Nanobody mutations and predicted binding to UPF0102 protein KT71_10337

The target is UPF0102 protein KT71_10337 from Gammaproteobacteria.

Target sequence: MVSGDDFEARSAALLKSYGLRILDTQYRCKAGEIDIIACDEHHLLFVEVRARRHRSHGGAAASVNRAKQCRIARCAAYFLNRHPQWCHLPCRFDVIAWEPGCAGQSFEARWIQAAFIT

Starting nanobody, numbered sequentially rather than by an antibody scheme: QLQLVESGGGLVQPGGSLRLSCEASGSISSILGMAWYRQAPGKQRELVAWISSRGRTGYADSVKGRFTISRDNAKNTVYLQMNSLRPEDTAIYYCAANRYYGGSLYLHWGKGTPVTVSS

Folding the sequences together gives this model.
Amino acid sequence: MVSGDDFEARSAALLKSYGLRILDTQYRCKAGEIDIIACDEHHLLFVEVRARRHRSHGGAAASVNRAKQCRIARCAAYFLNRHPQWCHLPCRFDVIAWEPGCAGQSFEARWIQAAFIT
Amino acid sequence: QLQLVESGGGLVQPGGSLRLSCEASGSISSILGMAWYRQAPGKQRELVAWISSRGRTGYADSVKGRFTISRDNAKNTVYLQMNSLRPEDTAIYYCAANRYYGGSLYLHWGKGTPVTVSS
């Protein structure tokens, strides 16, 4: 698997370019970790950043297994408990997947909004 | 199962006051925070005020100084005291609760209580 640090920074920049405010990166708690936490006026976003060596078919790039989904949701609840100013926002779980382009020379982002509901 | 029931809406003159109530029942131990939202005809639902499980509060700029959110933990009820009401406050007011249950985070909504401010 490709290192996530570079793609995490690129993902944060992408989110900012769409007007989102980055609240935290590499957030860790005892329940797990969340790559990026961001918000706008309407949602609190918990974003998983993934990178793959090959292009994937359809929804496979967005796929986060159920165990990982549960850990992310638990960690998000922990974040909300410690940062009550966002306790009122609807939460959304997104994936930003980085894959080689069709020519295979550069990585392209696929931002899958509401990638899972947990 | 979490249920939210709003009450206290009605017709009131400009400058008047109303107190809305939102009673939570069912699976209430999972609530992280509660809020009041409102929706005027033809507009998107907007945040009015919020209160966390630990009693922190916040308000939309349009209602600061006029509205107060509070909680009675013994009754599992959140209140919105609305003073100095204006015609622009006319909307359906919704109670919402953000909760963690069954590995999921999501916002629950009440059915709403209408508020009309007109002379």

All structures and binding outcomes here are computed predictions, not measurements.

Would you expect mutating the nanobody's arginine 56 to lysine to loosen its hold on the target?

Prediction: No, the modelled hold is about the same. Arg56 in CDR2 rests against target Pro84, while lysine keeps the positive charge but only grazes the proline. Nanobody Asn98 also loses its packing against target Cys87. Neither loss seems to matter much, and the starting design remains the parent sequence.

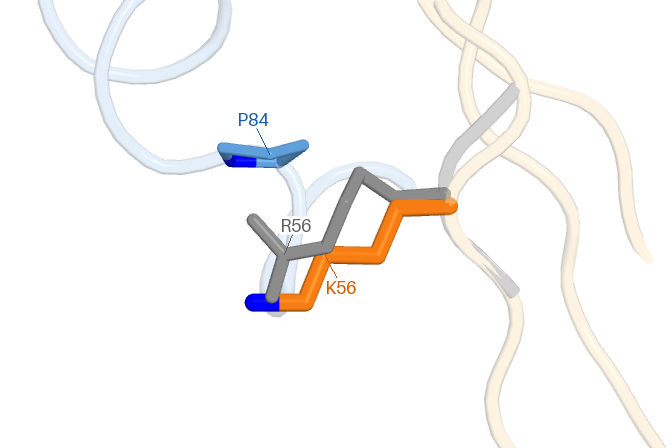
Arginine 56 to lysine beside target Pro84, with the old side chain gray, the new one orange and the target blue. Throughout, dashed lines are the polar contacts of just the one model drawn; a bond that most other predictions lack is treated as absent in the text.

What is the predicted binding outcome of glycine 33 to tyrosine together with serine 104 to phenylalanine?

Prediction: Impaired binding, so neither mutation is kept. Gly33 in CDR1 brushes target Cys87, and Ser104 in CDR3 lies against target Thr118. The candidate has no reliable bound structure. Aromatic rings may crowd these sites, but their separate effects are unknown.

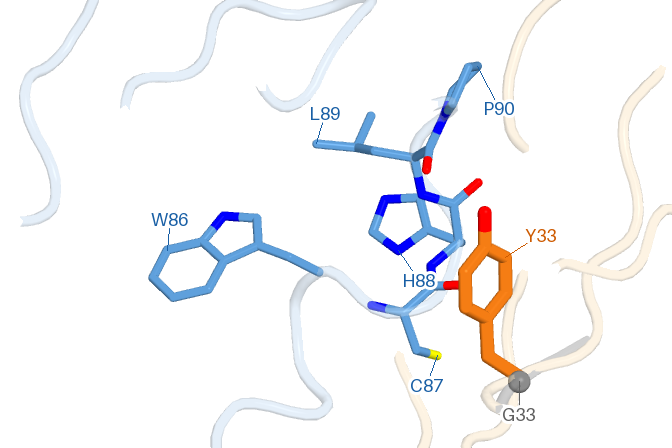
Glycine 33 to tyrosine, overlaid on the parent's pose near target Trp86 through Pro90.

Does the leucine 105 to asparagine candidate gain or lose predicted affinity?

Prediction: It loses affinity, and leucine stays. Leu105 in CDR3 nestles between the target's helical Ala76, Ala77 and Leu80 and its strand residues Cys91 and Phe93. The new contacts are uncertain, but a polar amide probably suits this greasy patch poorly.

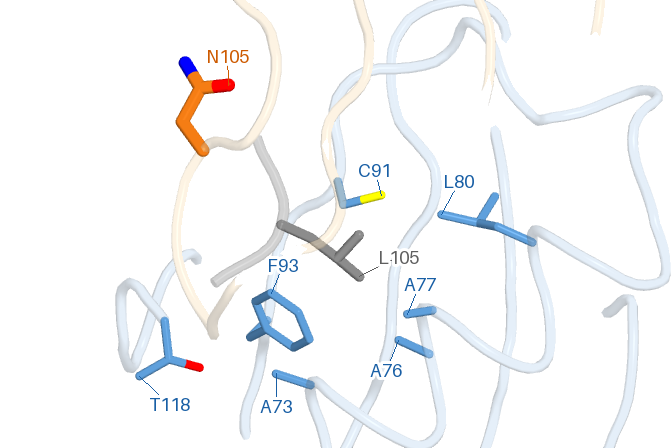
Leucine 105 to asparagine, overlaid on the parent's pose among target Ala76, Ala77, Leu80, Cys91 and Phe93.

Is arginine 56 to lysine with serine 104 to glycine predicted to strengthen or weaken binding?

Prediction: It strengthens binding, and this candidate becomes the parent sequence. Lys56 still meets target Pro84, while Gly104 only skims target Ala73 and Thr118. Its neighbours engage instead: the Leu105 backbone hydrogen-bonds to target Thr118, and Tyr106 leans on that threonine and bonds to its backbone. Nanobody Asn98 again loses packing with target Cys87. Since lysine alone is neutral, glycine is the likely cause, perhaps by letting CDR3 bend closer.

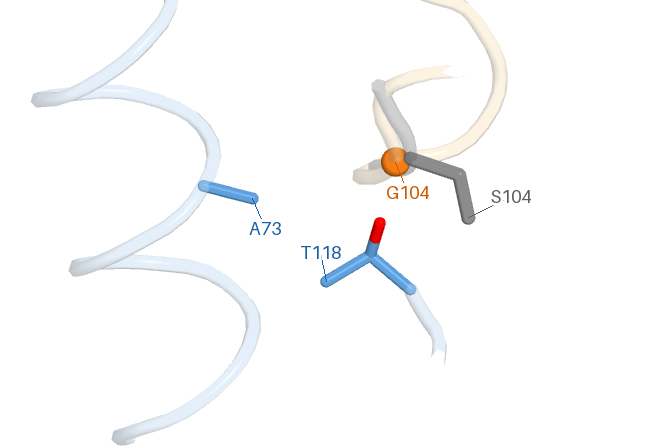
Serine 104 to glycine beside target Ala73 and Thr118.

Should glycine 33 to tyrosine alone be considered a predicted gain-of-binding mutation?

Prediction: No, it loses binding heavily and is dropped. Gly33 lies just within reach of target Cys87, and the tyrosine candidate cannot be placed with confidence. This suggests there is too little room for a ring.

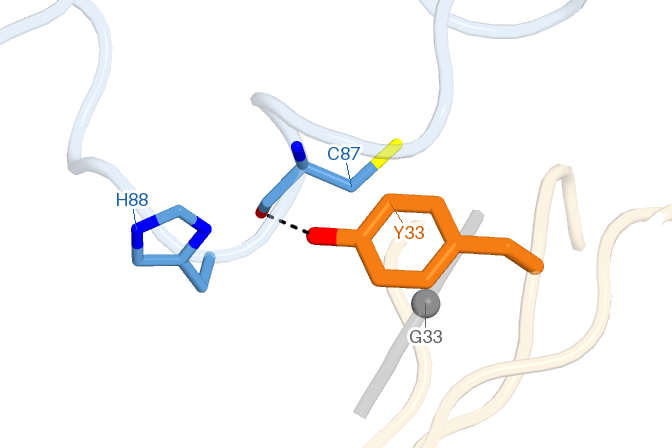
Glycine 33 to tyrosine near target Cys87 and His88.

Would you expect leucine 105 to asparagine plus leucine 107 to serine to loosen the nanobody's hold?

Prediction: Yes, the modelled hold loosens greatly, so both leucines stay. Leu105 covers the target's hydrophobic patch, and Leu107, also in CDR3, touches target Pro90. No dependable pose emerges, plausibly because polar groups replace both nonpolar contacts.

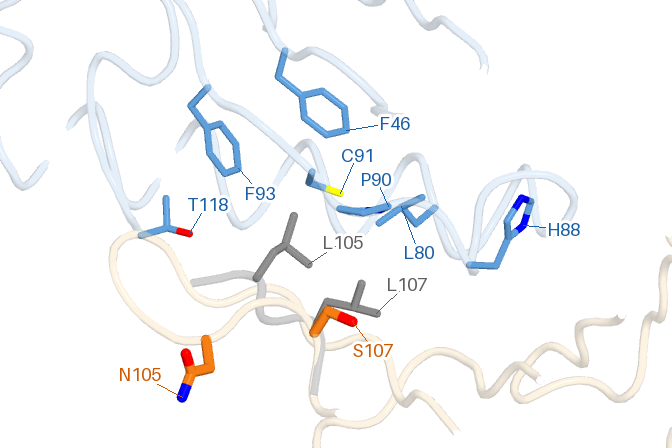
Leucine 105 to asparagine and leucine 107 to serine, overlaid on the parent's pose near target Leu80, Pro90, Cys91 and Phe93.

How would you characterise predicted binding after lysine 56 to arginine and tyrosine 100 to glutamate?

Prediction: Severely impaired, leaving the parent sequence unchanged. Tyr100 in CDR3 lies along target Ala73, Arg74 and Ala77, and the candidate's contacts are unresolved. Arginine and lysine behave alike at 56 in the starting design, so suspicion falls on glutamate. It offers no broad ring to cover the helix, even though its charge might complement target Arg74.

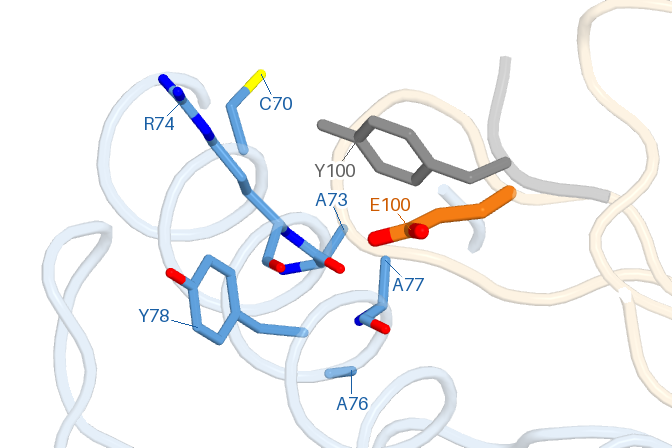
Tyrosine 100 to glutamate, overlaid on the parent's pose near target Ala73, Arg74 and Ala77.

Does a candidate with arginine 54 to isoleucine and tyrosine 100 to histidine gain or lose predicted affinity?

Prediction: It loses a great deal and is set aside, with no trustworthy pose to inspect. Arg54 in CDR2 hardly reaches target Asn81, whereas Tyr100 sits directly on the target helix. Histidine's smaller, more polar ring may cover that surface less well, though isoleucine could contribute too.

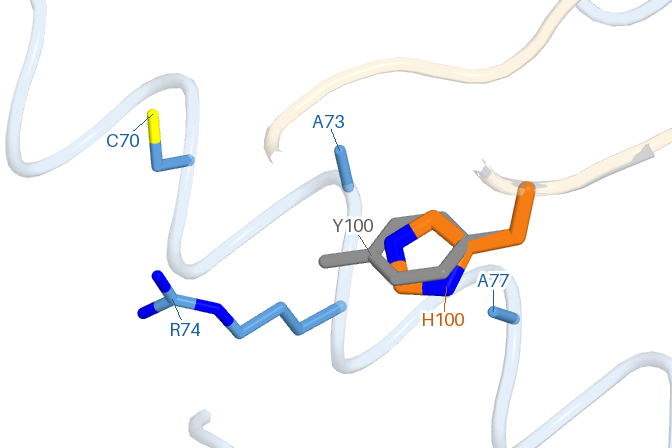
Tyrosine 100 to histidine beside target Cys70, Ala73, Arg74 and Ala77.

Is tyrosine 100 to leucine with glycine 104 to serine predicted to strengthen or weaken binding?

Prediction: It weakens binding, and the parent sequence stands. The bound arrangement is uncertain. Leucine may not match tyrosine's flat contact with the target helix, but restoring serine beside target Thr118 undoes an apparently helpful mutation and could itself explain the loss.

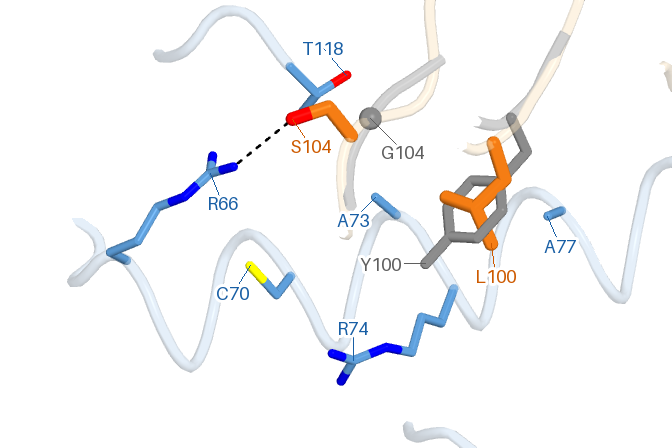
Tyrosine 100 to leucine and glycine 104 to serine near target Ala73, Arg74, Ala77 and Thr118.

Should serine 52 to leucine with tyrosine 106 to alanine count as a predicted gain of binding?

Prediction: No, binding falls sharply, and neither is kept. Ser52 in CDR2 sits against target Pro84, while Tyr106 both touches and hydrogen-bonds to target Thr118. Leucine may crowd the first site and alanine may vacate the second, but the candidate gives no firm structure to confirm either.

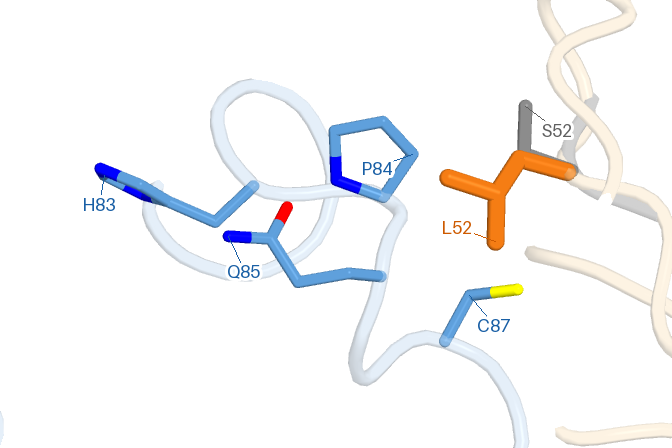
Serine 52 to leucine, overlaid on the parent's pose near target His83, Pro84, Gln85 and Cys87.

Would you expect lysine 56 to aspartate to loosen the hold on the target?

Prediction: No, the modelled hold is essentially unchanged, and lysine stays. Aspartate also rests on target Pro84, although nanobody Tyr106 loses its hydrogen bond to the backbone of target Thr118. Charge at 56 appears unimportant, which fits contact with an uncharged proline.

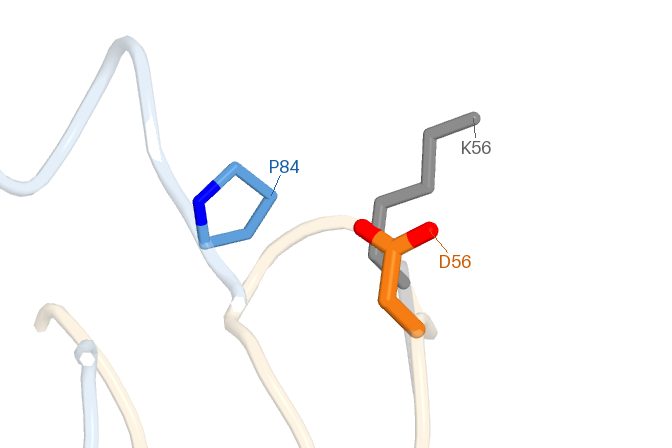
Lysine 56 to aspartate beside target Pro84.

What binding outcome is predicted for leucine 107 to phenylalanine?

Prediction: Greatly improved binding, making this the new parent sequence. Leucine reaches only target Pro90, whereas phenylalanine spreads across His88, Leu89 and Pro90 of that loop. Nanobody Ala35 also gains contact with target His88. The broader ring probably fills space that leucine leaves open while keeping the site hydrophobic.

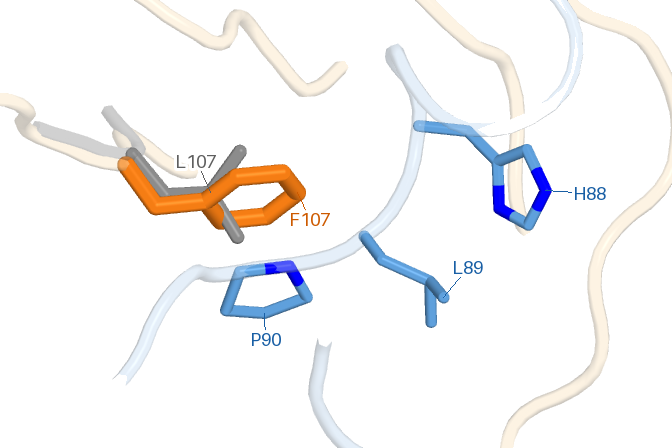
Leucine 107 to phenylalanine beside target His88, Leu89 and Pro90.

Does the serine 30 to glycine candidate gain or lose predicted affinity?

Prediction: It gains affinity and becomes the parent sequence. Neither residue at this CDR1 position touches the target consistently, so the contacts do not explain the result.

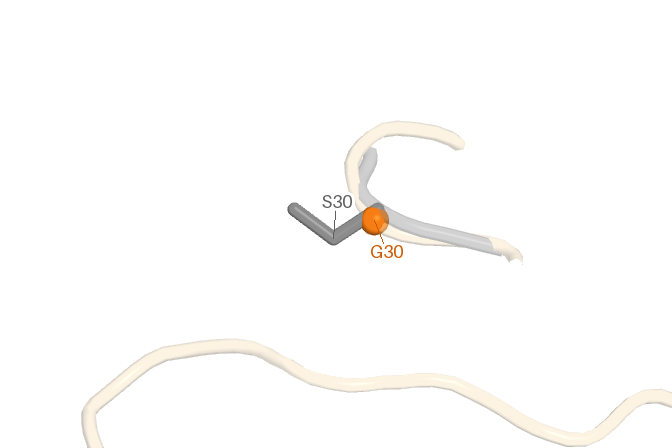
Serine 30 to glycine, with no target residue near enough to draw.

Is alanine 35 to aspartate with tyrosine 106 to asparagine predicted to strengthen or weaken binding?

Prediction: It weakens binding greatly, and both mutations are dropped. Ala35 in CDR1 contacts target His88, and Tyr106 rests on target Thr118. The candidate finds no convincing placement. Burying a charge at 35, losing the ring at 106, or both could be responsible.

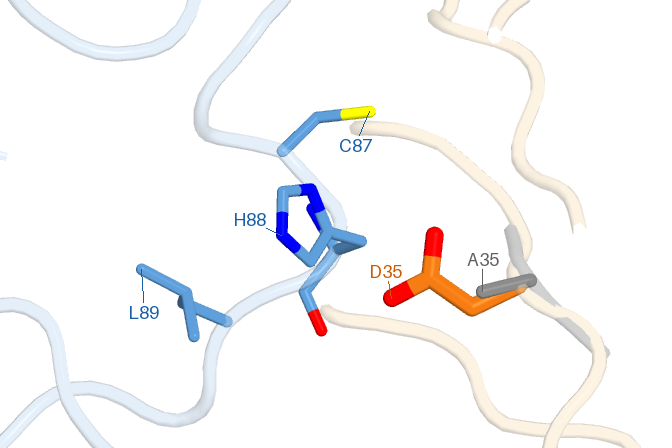
Alanine 35 to aspartate, overlaid on the parent's pose near target Cys87, His88 and Leu89.

Should glycine 33 to phenylalanine be considered a predicted gain-of-binding mutation?

Prediction: No, the loss is large, so glycine stays beside target Cys87. As with tyrosine, the new contacts cannot be assigned reliably. Phenylalanine lacks tyrosine's hydroxyl, which points to bulk as the shared problem.

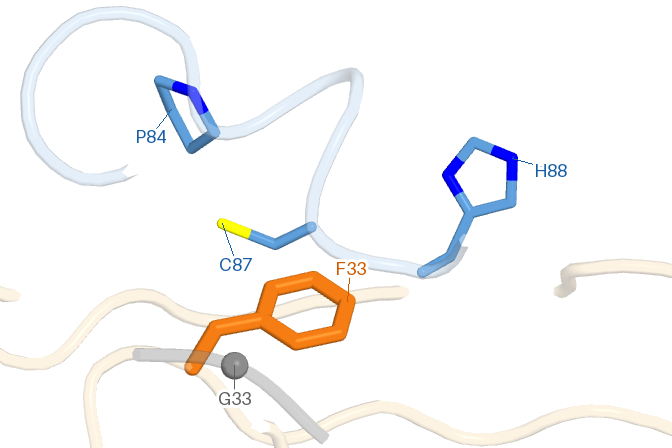
Glycine 33 to phenylalanine near target Pro84, Cys87 and His88.

Would you expect glycine 33 to alanine with tryptophan 50 to serine to loosen the nanobody's hold?

Prediction: Yes, the modelled hold is far looser, and neither is kept. Trp50 in CDR2 spans target Pro84, Gln85, Cys87 and His88, but serine retains only His88. Ala33 meets target Cys87 more fully than glycine does, yet nanobody Leu32, Ala35 and Ser52 lose contact with target Ala77, His88 and Pro84, respectively. Losing the broad indole ring is the likelier cause, though neither mutation is tested alone.

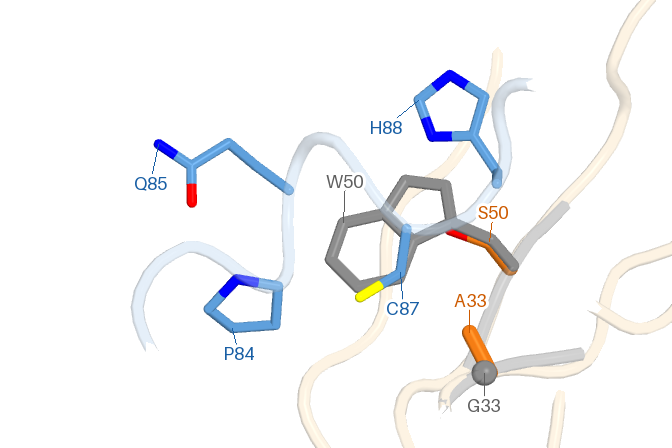
Tryptophan 50 to serine and glycine 33 to alanine beside target Pro84, Gln85, Cys87 and His88.

The best candidate overall carries serine 30 to glycine, arginine 56 to lysine, serine 104 to glycine and leucine 107 to phenylalanine. Its interface is confidently modelled, and its predicted binding is far better than the starting design's.

Final sequence: QLQLVESGGGLVQPGGSLRLSCEASGSISGILGMAWYRQAPGKQRELVAWISSRGKTGYADSVKGRFTISRDNAKNTVYLQMNSLRPEDTAIYYCAANRYYGGGLYFHWGKGTPVTVSS

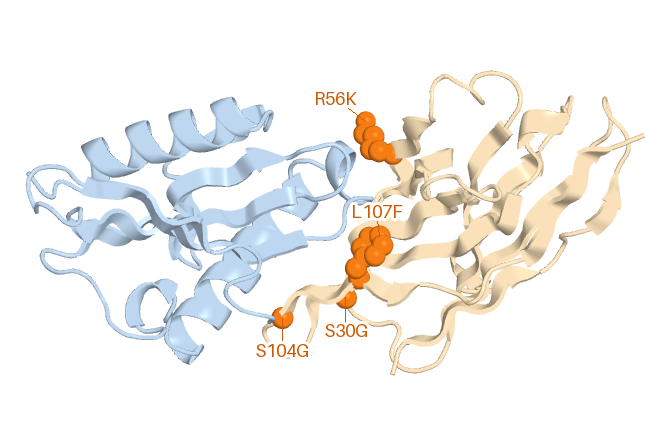
The final complex, with the target pale blue, the nanobody pale orange and side chains that differ from the start as orange spheres.

What does this target want from a binder?

The predictions favor broad nonpolar coverage: leucine at nanobody position 105 between the target's helix and strand, and phenylalanine at 107 across the target's His88 to Pro90 loop. They also favor keeping the nanobody's aromatic Trp50, Tyr100 and Tyr106, although that evidence comes from paired mutations. Nanobody Tyr37 and Asn98, never varied here, add hydrogen bonds to the target backbone from Cys87 to Leu89.

Around these contacts, the predictions favor small nanobody residues: glycine at 33 and 104, glycine at 30 for reasons that are unclear, and, more tentatively, Ala35 and Ser52. Position 56 tolerates either charge. The changes to avoid are rings at 33, a polar replacement at 105, and mutations that strip away the aromatic contacts.